# Side-chain requirements for an antibody Fv against a Stenotrophomonas BLUF domain-containing protein

Target sequence: MLRAVAYRSVADPGIDSTRLDQIVRGAQRFNRLGGVTGAMLFDGSRFLQYVEGPNDGIEGAIGRIRASDDHTNLHVLGNR

Starting Fv: VH: DVQLQESGPGLVKPSQSLSLTCTVTGYSITDGGEYNWIRQFPGNKLEWMGYILSSDVTIYNPSLKSRISITRDTSKNQFFLQLNSVTTEDTATYYCAIQSGYTDYWGQGTLVTVSA VL: DIVLTQSPTIMSVSPGEKVTLTCSASSSVNRGKFYWYQQKPGSSPKVWIYSTSKLASGVPARFSGSGSGTSYSLTISSMEAEDAASYFCLQQSASPDTFGGGTKLELK

Backbone model:
């Protein structure tokens, strides 16, 4: 049973390419353990994140996204 | 002019299931956000129960996870709470709410009393 | 679970007095995921302050919020009659989302 979730958020102003790489690598490691795949777009100031996987894995990914100090103003996107 | 309205039985017997409906107008439940159930006990303590996303992902409070189910019907623009095996400790005012970023829309709340 | 502790449970203040409500967390909270809600009798809670310090739409400028880590506060610079309400803190940093027990603010 696969589910998908997409988010938009405002990136922390201090994020550079080194921190961005750390974020992506950390997310990839965590998500793989939960059977989750995803993508992240960054335009210099905002994130667009997409994750999909089994419900338990998605719950873990949501928890990491909501807890992160790397962004604010988190919005869950609609299913369109 | 987003409005949410809770409906369902106000009295439920112990060991039965509590079932509530949130009817939403002015906002499509296929849009983004978290579609929440929150309850407020006598004495005013608030407890977040869980939410459903427009993708049908559900996140539940671990304290309720064995007994709770949140579902939705997009054709009626409604989402639902089911809480199984209730006791008198489940007596509370139940609210539905939509969180979209930092904006909240709440229903008026409905009192559900669990009593023999 | 992150436990949010609000004390006192009831606070009575005179018009014009400065009010500070506190919320203490059992572990660190992302300040971007920390909120204050206001609730008046017979009504549902309303977001009052979001992201620790940002006022929701329509909230009077006499309100402010601050804090980080485990210690947060809501301040009213000068108490007015309409500010009498219950105030709850909320964190959405760690699952599950948890509310504080609330402080009922009364006009003396």
């Amino acid at each position: 049973m696969l589910r998908a979730v997409a988010y938009r958020s405002v990136a922390d102003p201090g994020i550079d390419s080194t921190r961005l790489d750390q974020i992506v690598r950390g997310a990839q490691r965590f998500n793989r353990l939960g059977g989750v795949t995803g993508a992240m777009l960054f335009d210099g100031s905002r994130f667009l994140q997409y994750v999909e996987g089994p419900n338990d894995g998605i719950e873990g990914a949501i928890g990491r996204i909501r807890a992160s100090d790397d962004h604010t103003n988190l919005h869950v996107l609609g299913n369109r | 002019d987003v409005q949410l309205q809770e409906s369902g039985p106000g009295l439920v017997k112990p060991s039965q299931s509590l079932s509530l409906t949130c009817t939403v107008t002015g906002y499509s439940i296929t849009d983004g956000g978290e579609y929440n159930w929150i309850r407020q006990f006598p004495g005013n303590k608030l407890e977040w129960m869980g939410y459903i996303l427009s993708s049908d992902v559900t996140i539940y409070n671990p304290s309720l996870k064995s007994r709770i189910s949140i579902t939705r019907d997009t054709s009626k623009n409604q989402f639902f709470l089911q809480l199984n095996s209730v006791t008198t400790e489940d007596t509370a005012t139940y609210y539905c709410a939509i969180q979209s970023g930092y904006t909240d829309y709440w229903g008026q709340g409905t009192l559900v009393t669990v009593s023999a | 679970d992150i436990v949010l502790t609000q004390s006192p449970t009831i606070m009575s203040v005179s018009p014009g007095e400065k009010v500070t409500l506190t919320c203490s967390a059992s572990s660190s909270v992302n300040r971007g995921k920390f909120y204050w809600y206001q609730q008046k009798p017979g009504s549902s809670p309303k977001v009052w302050i979001y992201s620790t310090s940002k006022l929701a739409s329509g909230v009077p400028a006499r309100f402010s919020g601050s804090g980080s880590g485990t210690s947060y506060s809501l301040t009213i610079s000068s108490m007015e009659a309409e500010d009498a309400a219950s105030y709850f803190c909320l964190q959405q940093s760690a699952s599950p989302d948890t509310f504080g027990g609330g402080t009922k603010l009364e006009l003396k």

The site on the target, a BLUF domain-containing protein from Stenotrophomonas, comprised a helix (Asn55 to Ala67), strand segments (Arg3 to Val5 and Asn73 to Val76) and adjoining loops. All structures and outcomes described here were predicted by computation, and none was tested in the laboratory.

Binder residues are labelled VH or VL and numbered sequentially along each chain; residues without a chain label belong to the target. Each variant was built on, and compared with, the running best, initially the starting Fv.

## CDR-H2 and CDR-H3 at the target strands

The first variant combined VH V57F and S100R. VH Val57 had rested against Arg3, Val5 and Ile58, while VH Ser100 only grazed His75. The pair was predicted to bind far more weakly and was discarded. No reliable complex was obtained, and the two effects could not be separated.

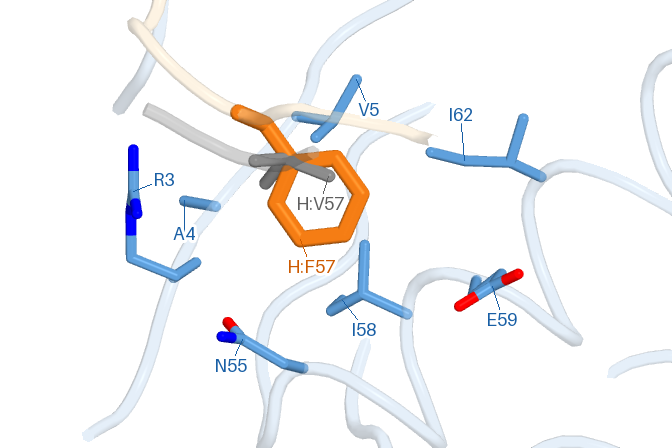
VH V57F is shown near Arg3, Val5 and Ile58, with the old side chain gray, the new one orange and target residues blue. The close-ups each come from a single predicted structure, whose polar contacts are dashed; some don't hold up in repeat predictions, and the text doesn't count them.

VH V57F was next paired with VH S55F, which replaced a serine hydrogen-bonded to the Ala4 backbone. The calculation strongly disfavored this variant and left its binding mode uncertain. Two added rings may have been too bulky for a loop lying so close to the target.

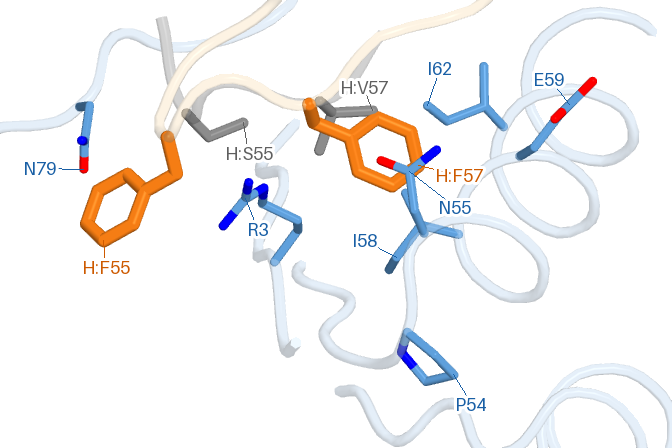
VH S55F and V57F are overlaid on the earlier pose, near Arg3, Ile58 and Asn79.

VH V57Y altered only the valine that contacted Arg3, Val5 and Ile58. Predicted binding was much weaker, and the starting Fv remained the running best. Although no dependable structure emerged, this single substitution suggested that the space occupied by valine could not accept an aromatic ring.

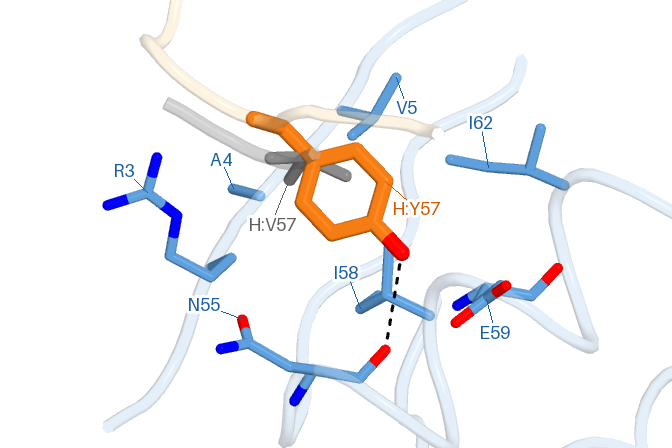
VH V57Y is shown with Arg3, Val5 and Ile58.

In CDR-H3, VH S100N and Y102T were introduced together. The serine had made marginal contact with His75, and the tyrosine had lain against Asn73 and hydrogen-bonded to its backbone. This variant was predicted to bind more tightly and became the running best. VH Asn100 packed against His75 and bonded to the Val76 backbone, whereas VH Thr102 only brushed His75. A main-chain hydrogen bond formed between VH Gly101 and Leu74, and another was lost between VH Gly33 and Val76. The longer amide may have reached the strand better than serine, but neither substitution was examined alone.

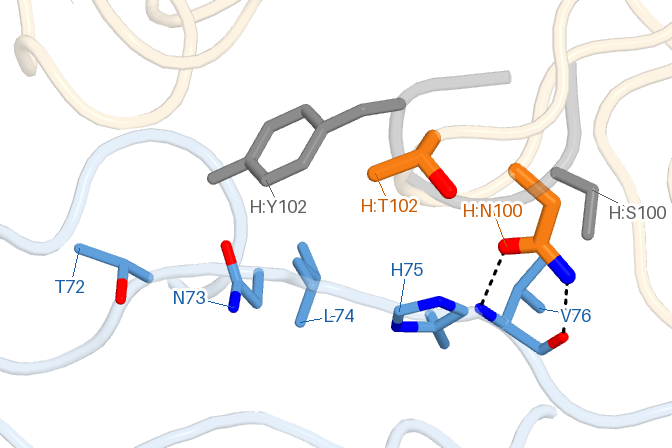
VH S100N and Y102T are shown beside the target segment from Thr72 to Val76.

## CDR-L1 and CDR-H2 around the helix

VL N30P replaced an asparagine that hydrogen-bonded to the backbones of Arg66 and Ser68. It was disfavored by the calculation and not retained. The proline leaned on Asp69, VL Lys33 gained contacts with Arg66 and Ala67, and the VH Asp56 backbone bonded to Arg3. These gains apparently did not offset the loss of the amide, whose hydrogen bonds proline cannot supply.

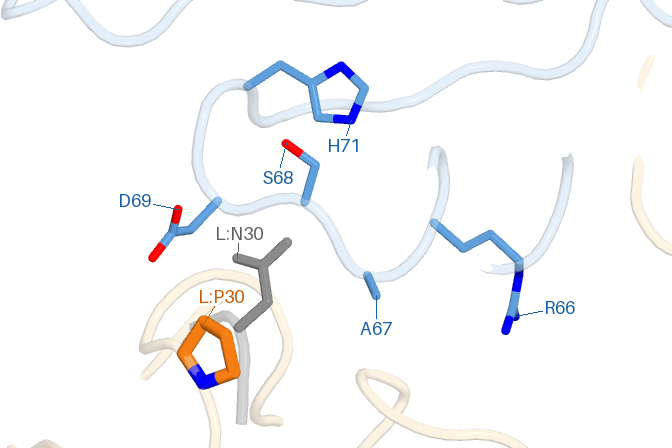
VL N30P is shown with Arg66, Ser68 and Asp69.

VH I59R and N100R replaced the isoleucine lying against Glu59 and Ile62 and the asparagine engaging His75 and Val76. The variant was predicted to bind much more weakly. It could not be placed reliably on the target; arginine may have been too long for either site, despite the nearby negative charge of Glu59.

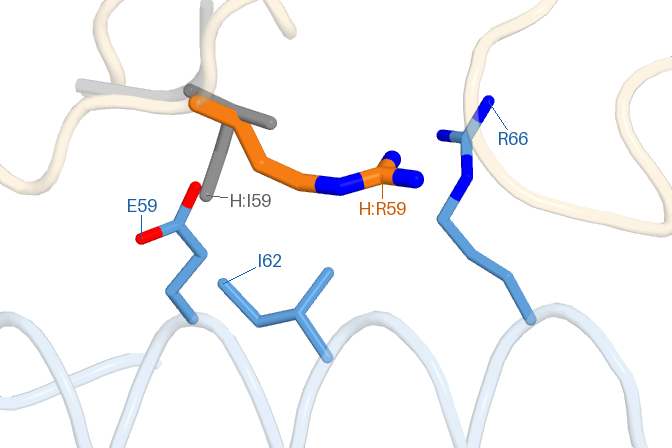
VH I59R is shown with Glu59, Ile62 and Arg66.

VH T58Y enlarged a residue that had scarcely reached Asn55. The calculation favored it, and it was carried forward. The tyrosine packed against Asn55 and hydrogen-bonded to it through the VH main chain, suggesting that a larger residue covered the start of the helix more effectively.

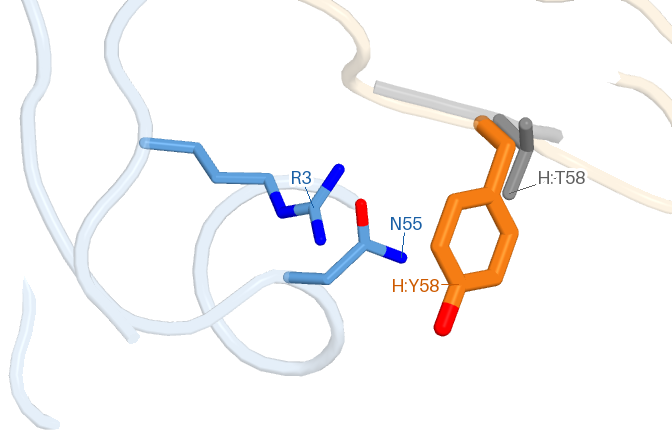
VH T58Y is shown beside Arg3 and Asn55.

VH S55Q lengthened the side chain bonded to the Ala4 backbone. Much weaker binding was predicted, with no well-defined complex. Because glutamine can also form hydrogen bonds, size was probably the obstacle, consistent with the earlier variant carrying phenylalanine here.

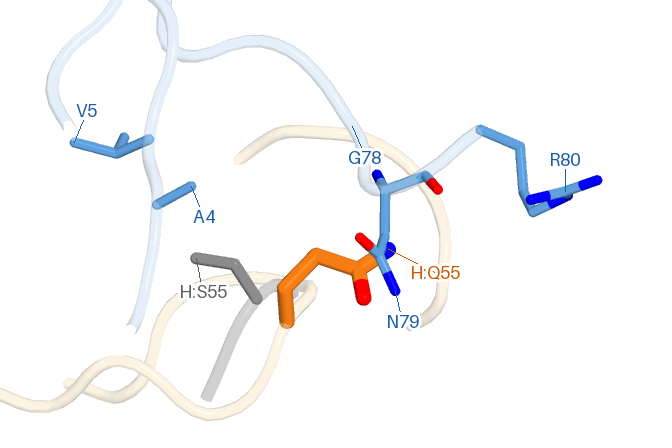
VH S55Q is overlaid on the earlier pose, near Ala4, Val5 and Asn79.

## The helix face from Asn55 to Ala67

VL D97S removed the CDR-L3 carboxylate that formed a salt bridge with Arg66. This substitution was strongly disfavored by the calculation. Serine, shorter and neutral, hardly reached the arginine, and the lost charge pairing was the likely cause.

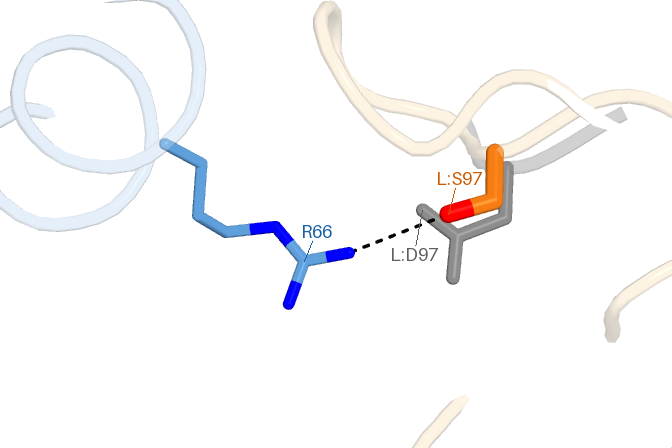
VL D97S is shown with Arg66.

Another variant combined the reversion VH Y58T with VL N30R. The tyrosine had engaged Asn55, while the asparagine had contacted Ala67 and bonded to the Arg66 and Ser68 backbones. Binding was predicted to be far weaker. VH Thr58 lost the Asn55 contacts, although VL Arg30 formed a salt bridge with Asp69 and bonded to the Ala67 backbone. Undoing the earlier gain probably contributed, and the arginine's own effect remained unresolved.

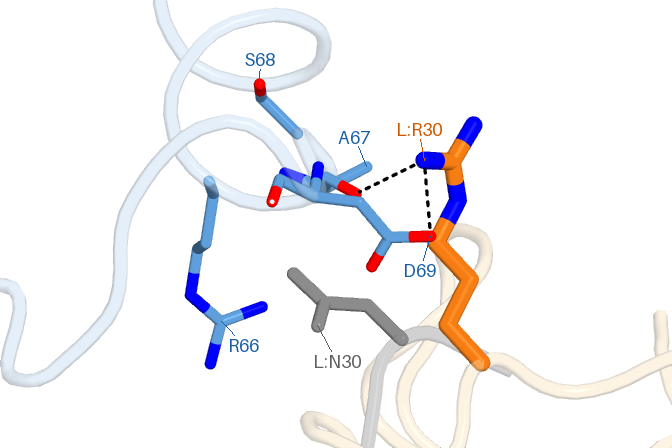
VL N30R is shown beside the target segment from Arg66 to Asp69.

VH I59F and G101R replaced the isoleucine on Glu59 and Ile62 and a glycine that lightly touched Leu74 and His75. The calculation heavily disfavored the combination. Crowding by either larger side chain was plausible, but there was no trustworthy structure to show it.

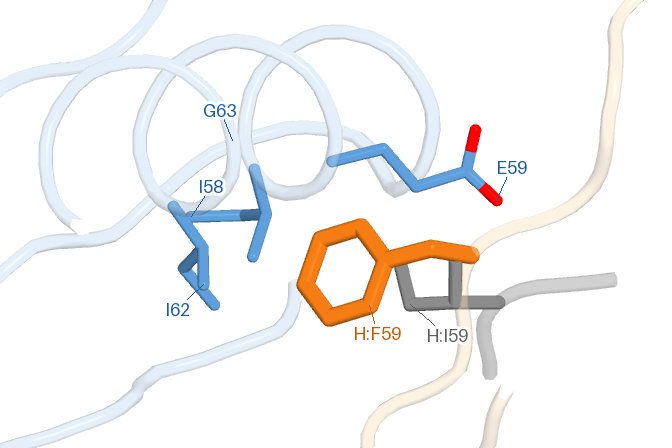
VH I59F is shown with Ile58, Glu59, Ile62 and Gly63.

VH I59N placed a polar residue of similar size at the same contact with Glu59 and Ile62. It was predicted to bind more weakly. Asparagine kept the Glu59 contact but lost Ile62, which pointed to a role for hydrophobic packing against the helix.

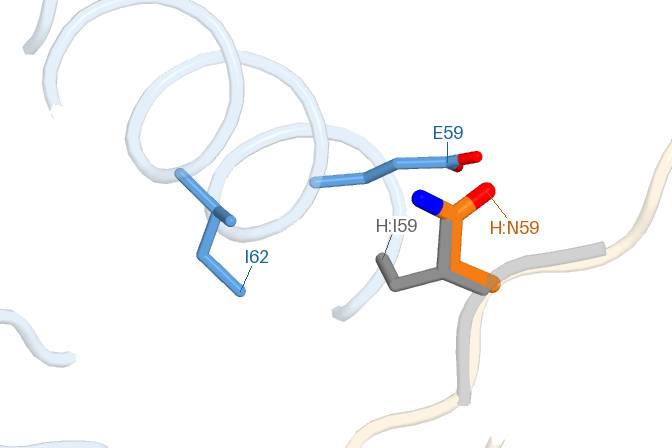
VH I59N is shown with Glu59 and Ile62.

VH Y51R exchanged a tyrosine that both lay against Arg66 and hydrogen-bonded to it. Predicted binding fell sharply, leaving the running best unchanged. The new arginine put a positive charge close to Arg66, making repulsion a likely explanation. Contacts also shifted along the strands, where VH Leu53 lost Val5 and VH Asn100 lost its bond to Val76.

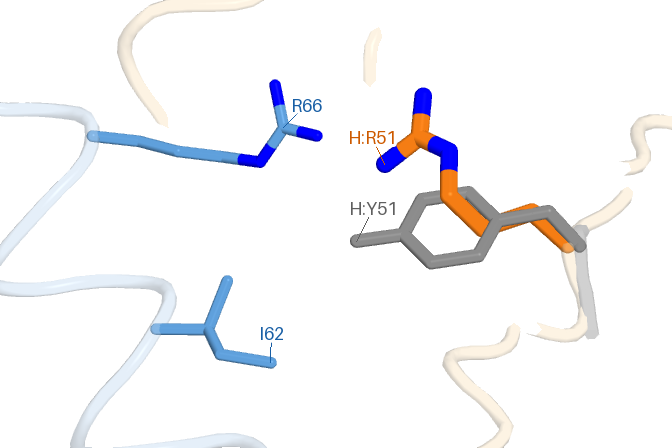
VH Y51R is shown with Ile62 and Arg66.

## Loops bordering the strands and helix

VH Y58F and G101E removed the hydroxyl from the tyrosine on Asn55 and added an acid where glycine had skimmed Leu74 and His75. The pair was favored by the calculation and became the running best. VH Phe58 preserved the packing and main-chain hydrogen bond with Asn55, so the hydroxyl appeared dispensable. VH Glu101 packed against and hydrogen-bonded to Asn73 and His75, while VH Asn100 gained contacts with His75 and Val76. A carboxylate accepting bonds from these polar side chains offered a plausible explanation, although the substitutions were not separated.

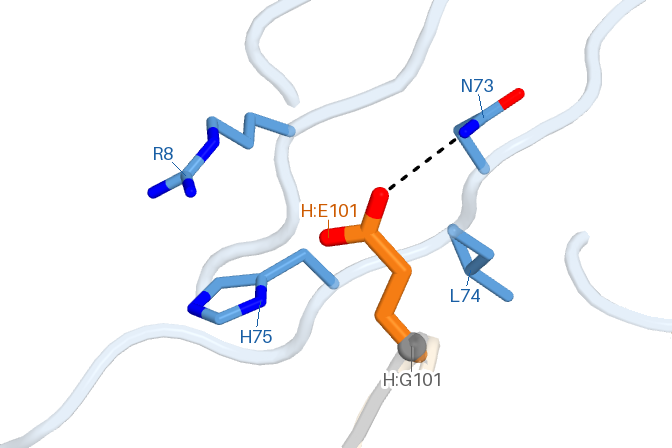
VH G101E is shown with Arg8, Asn73, Leu74 and His75.

VH S54G and VL S93G removed two serine side chains, the former bonded to the Asn79 backbone and the latter loosely adjoining Gly63, Arg66 and Ala67. The variant was predicted to bind far more weakly. Both glycines made only faint contact, VH Leu53 lost its packing with Val76, and VH Glu101 lost its bond to Asn73. The missing Asn79 bond or greater loop flexibility may have been responsible.

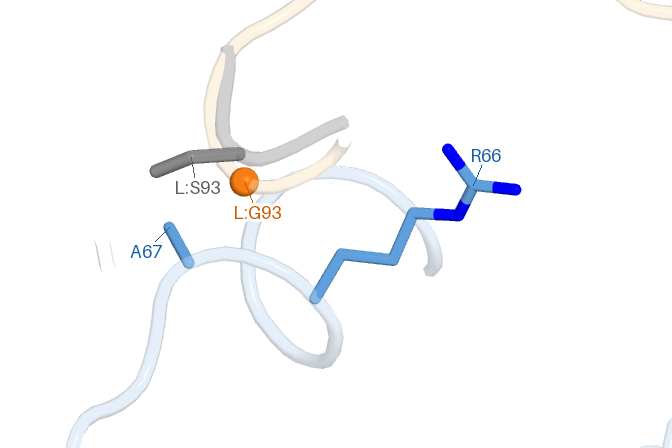
VL S93G is shown with Arg66 and Ala67.

VL S93D changed only the serine near Gly63, Arg66 and Ala67. The calculation disfavored it. The aspartate grazed Ala67 and formed no salt bridge with Arg66, so its own contacts explained little. The cost may have been indirect, since VH Tyr51 no longer packed against Arg66 and VL Asn30 lost its bond to Ser68.

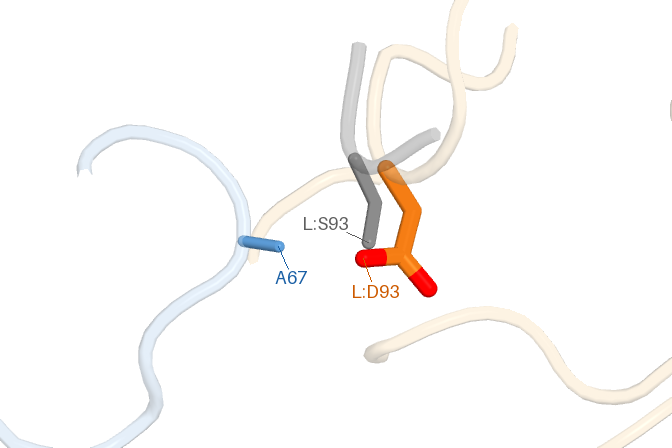
VL S93D is shown beside Ala67.

VH V57L and I59N altered the valine contacting Arg3 and Ile58 and the isoleucine contacting Glu59 and Ile62. Far weaker binding was predicted, and the orientation of the Fv was uncertain. VH I59N alone had been less costly on an earlier background, suggesting that even leucine fitted poorly in place of the valine.

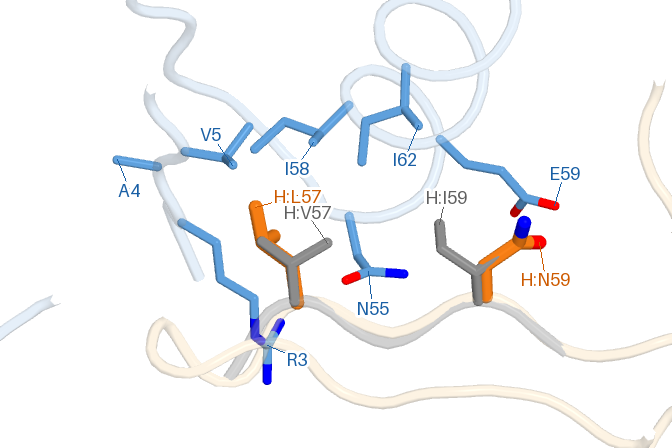
VH V57L and I59N are overlaid on the earlier pose, near Arg3, Ile58, Glu59 and Ile62.

VH G32I and S54G replaced a CDR-H1 glycine at the fringe of Val76, Leu77 and Gly78, and the serine bonded to the Asn79 backbone. The calculation strongly disfavored this variant and yielded no credible complex. Isoleucine may have crowded the target or strained the loop. Both variants containing VH S54G fared poorly, but neither isolated it.

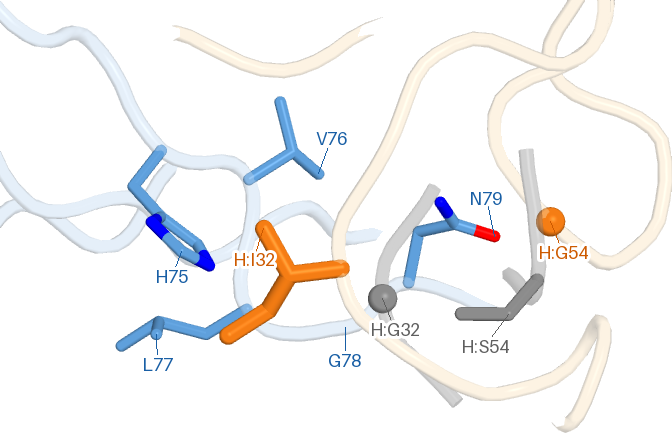
VH G32I and S54G are shown beside the target segment from His75 to Asn79.

## The interface as a whole

The best design carried VH T58F, S100N, G101E and Y102T, with VL unchanged, and was predicted to bind far more tightly than the starting Fv.

Final Fv: VH: DVQLQESGPGLVKPSQSLSLTCTVTGYSITDGGEYNWIRQFPGNKLEWMGYILSSDVFIYNPSLKSRISITRDTSKNQFFLQLNSVTTEDTATYYCAIQNETTDYWGQGTLVTVSA VL: DIVLTQSPTIMSVSPGEKVTLTCSASSSVNRGKFYWYQQKPGSSPKVWIYSTSKLASGVPARFSGSGSGTSYSLTISSMEAEDAASYFCLQQSASPDTFGGGTKLELK

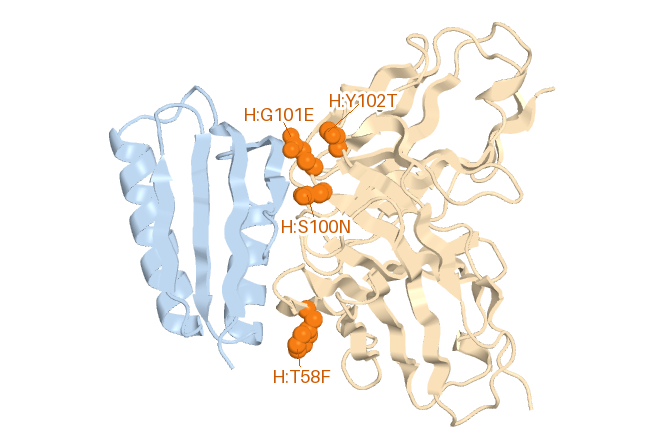
The final complex is shown with the target pale blue, the binder pale orange and side chains that differ from the start as orange spheres.

Around Arg66, the predictions favored an acidic and aromatic setting, with salt bridges from VL Asp97 and VH Glu34 (never varied) and packing from VH Tyr51. Nearby, they preferred the amide of VL Asn30 for bonding to the target backbone. Along Asn73 to Val76, they favored polar side chains able to hydrogen-bond to the strand, namely VH Asn100 and VH Glu101, each introduced as part of a pair.

In CDR-H2, the preferred pattern was serine at VH 55 and probably VH 54, a compact valine at VH 57, an aromatic ring at VH 58 against Asn55, and a hydrophobic isoleucine at VH 59 against Ile62. The predictions argued against added bulk at VH 55 or 57, a polar residue at VH 59, proline at VL 30, aspartate at VL 93, loss of the VL 97 acid, and further positive charge beside Arg66 at VH 51.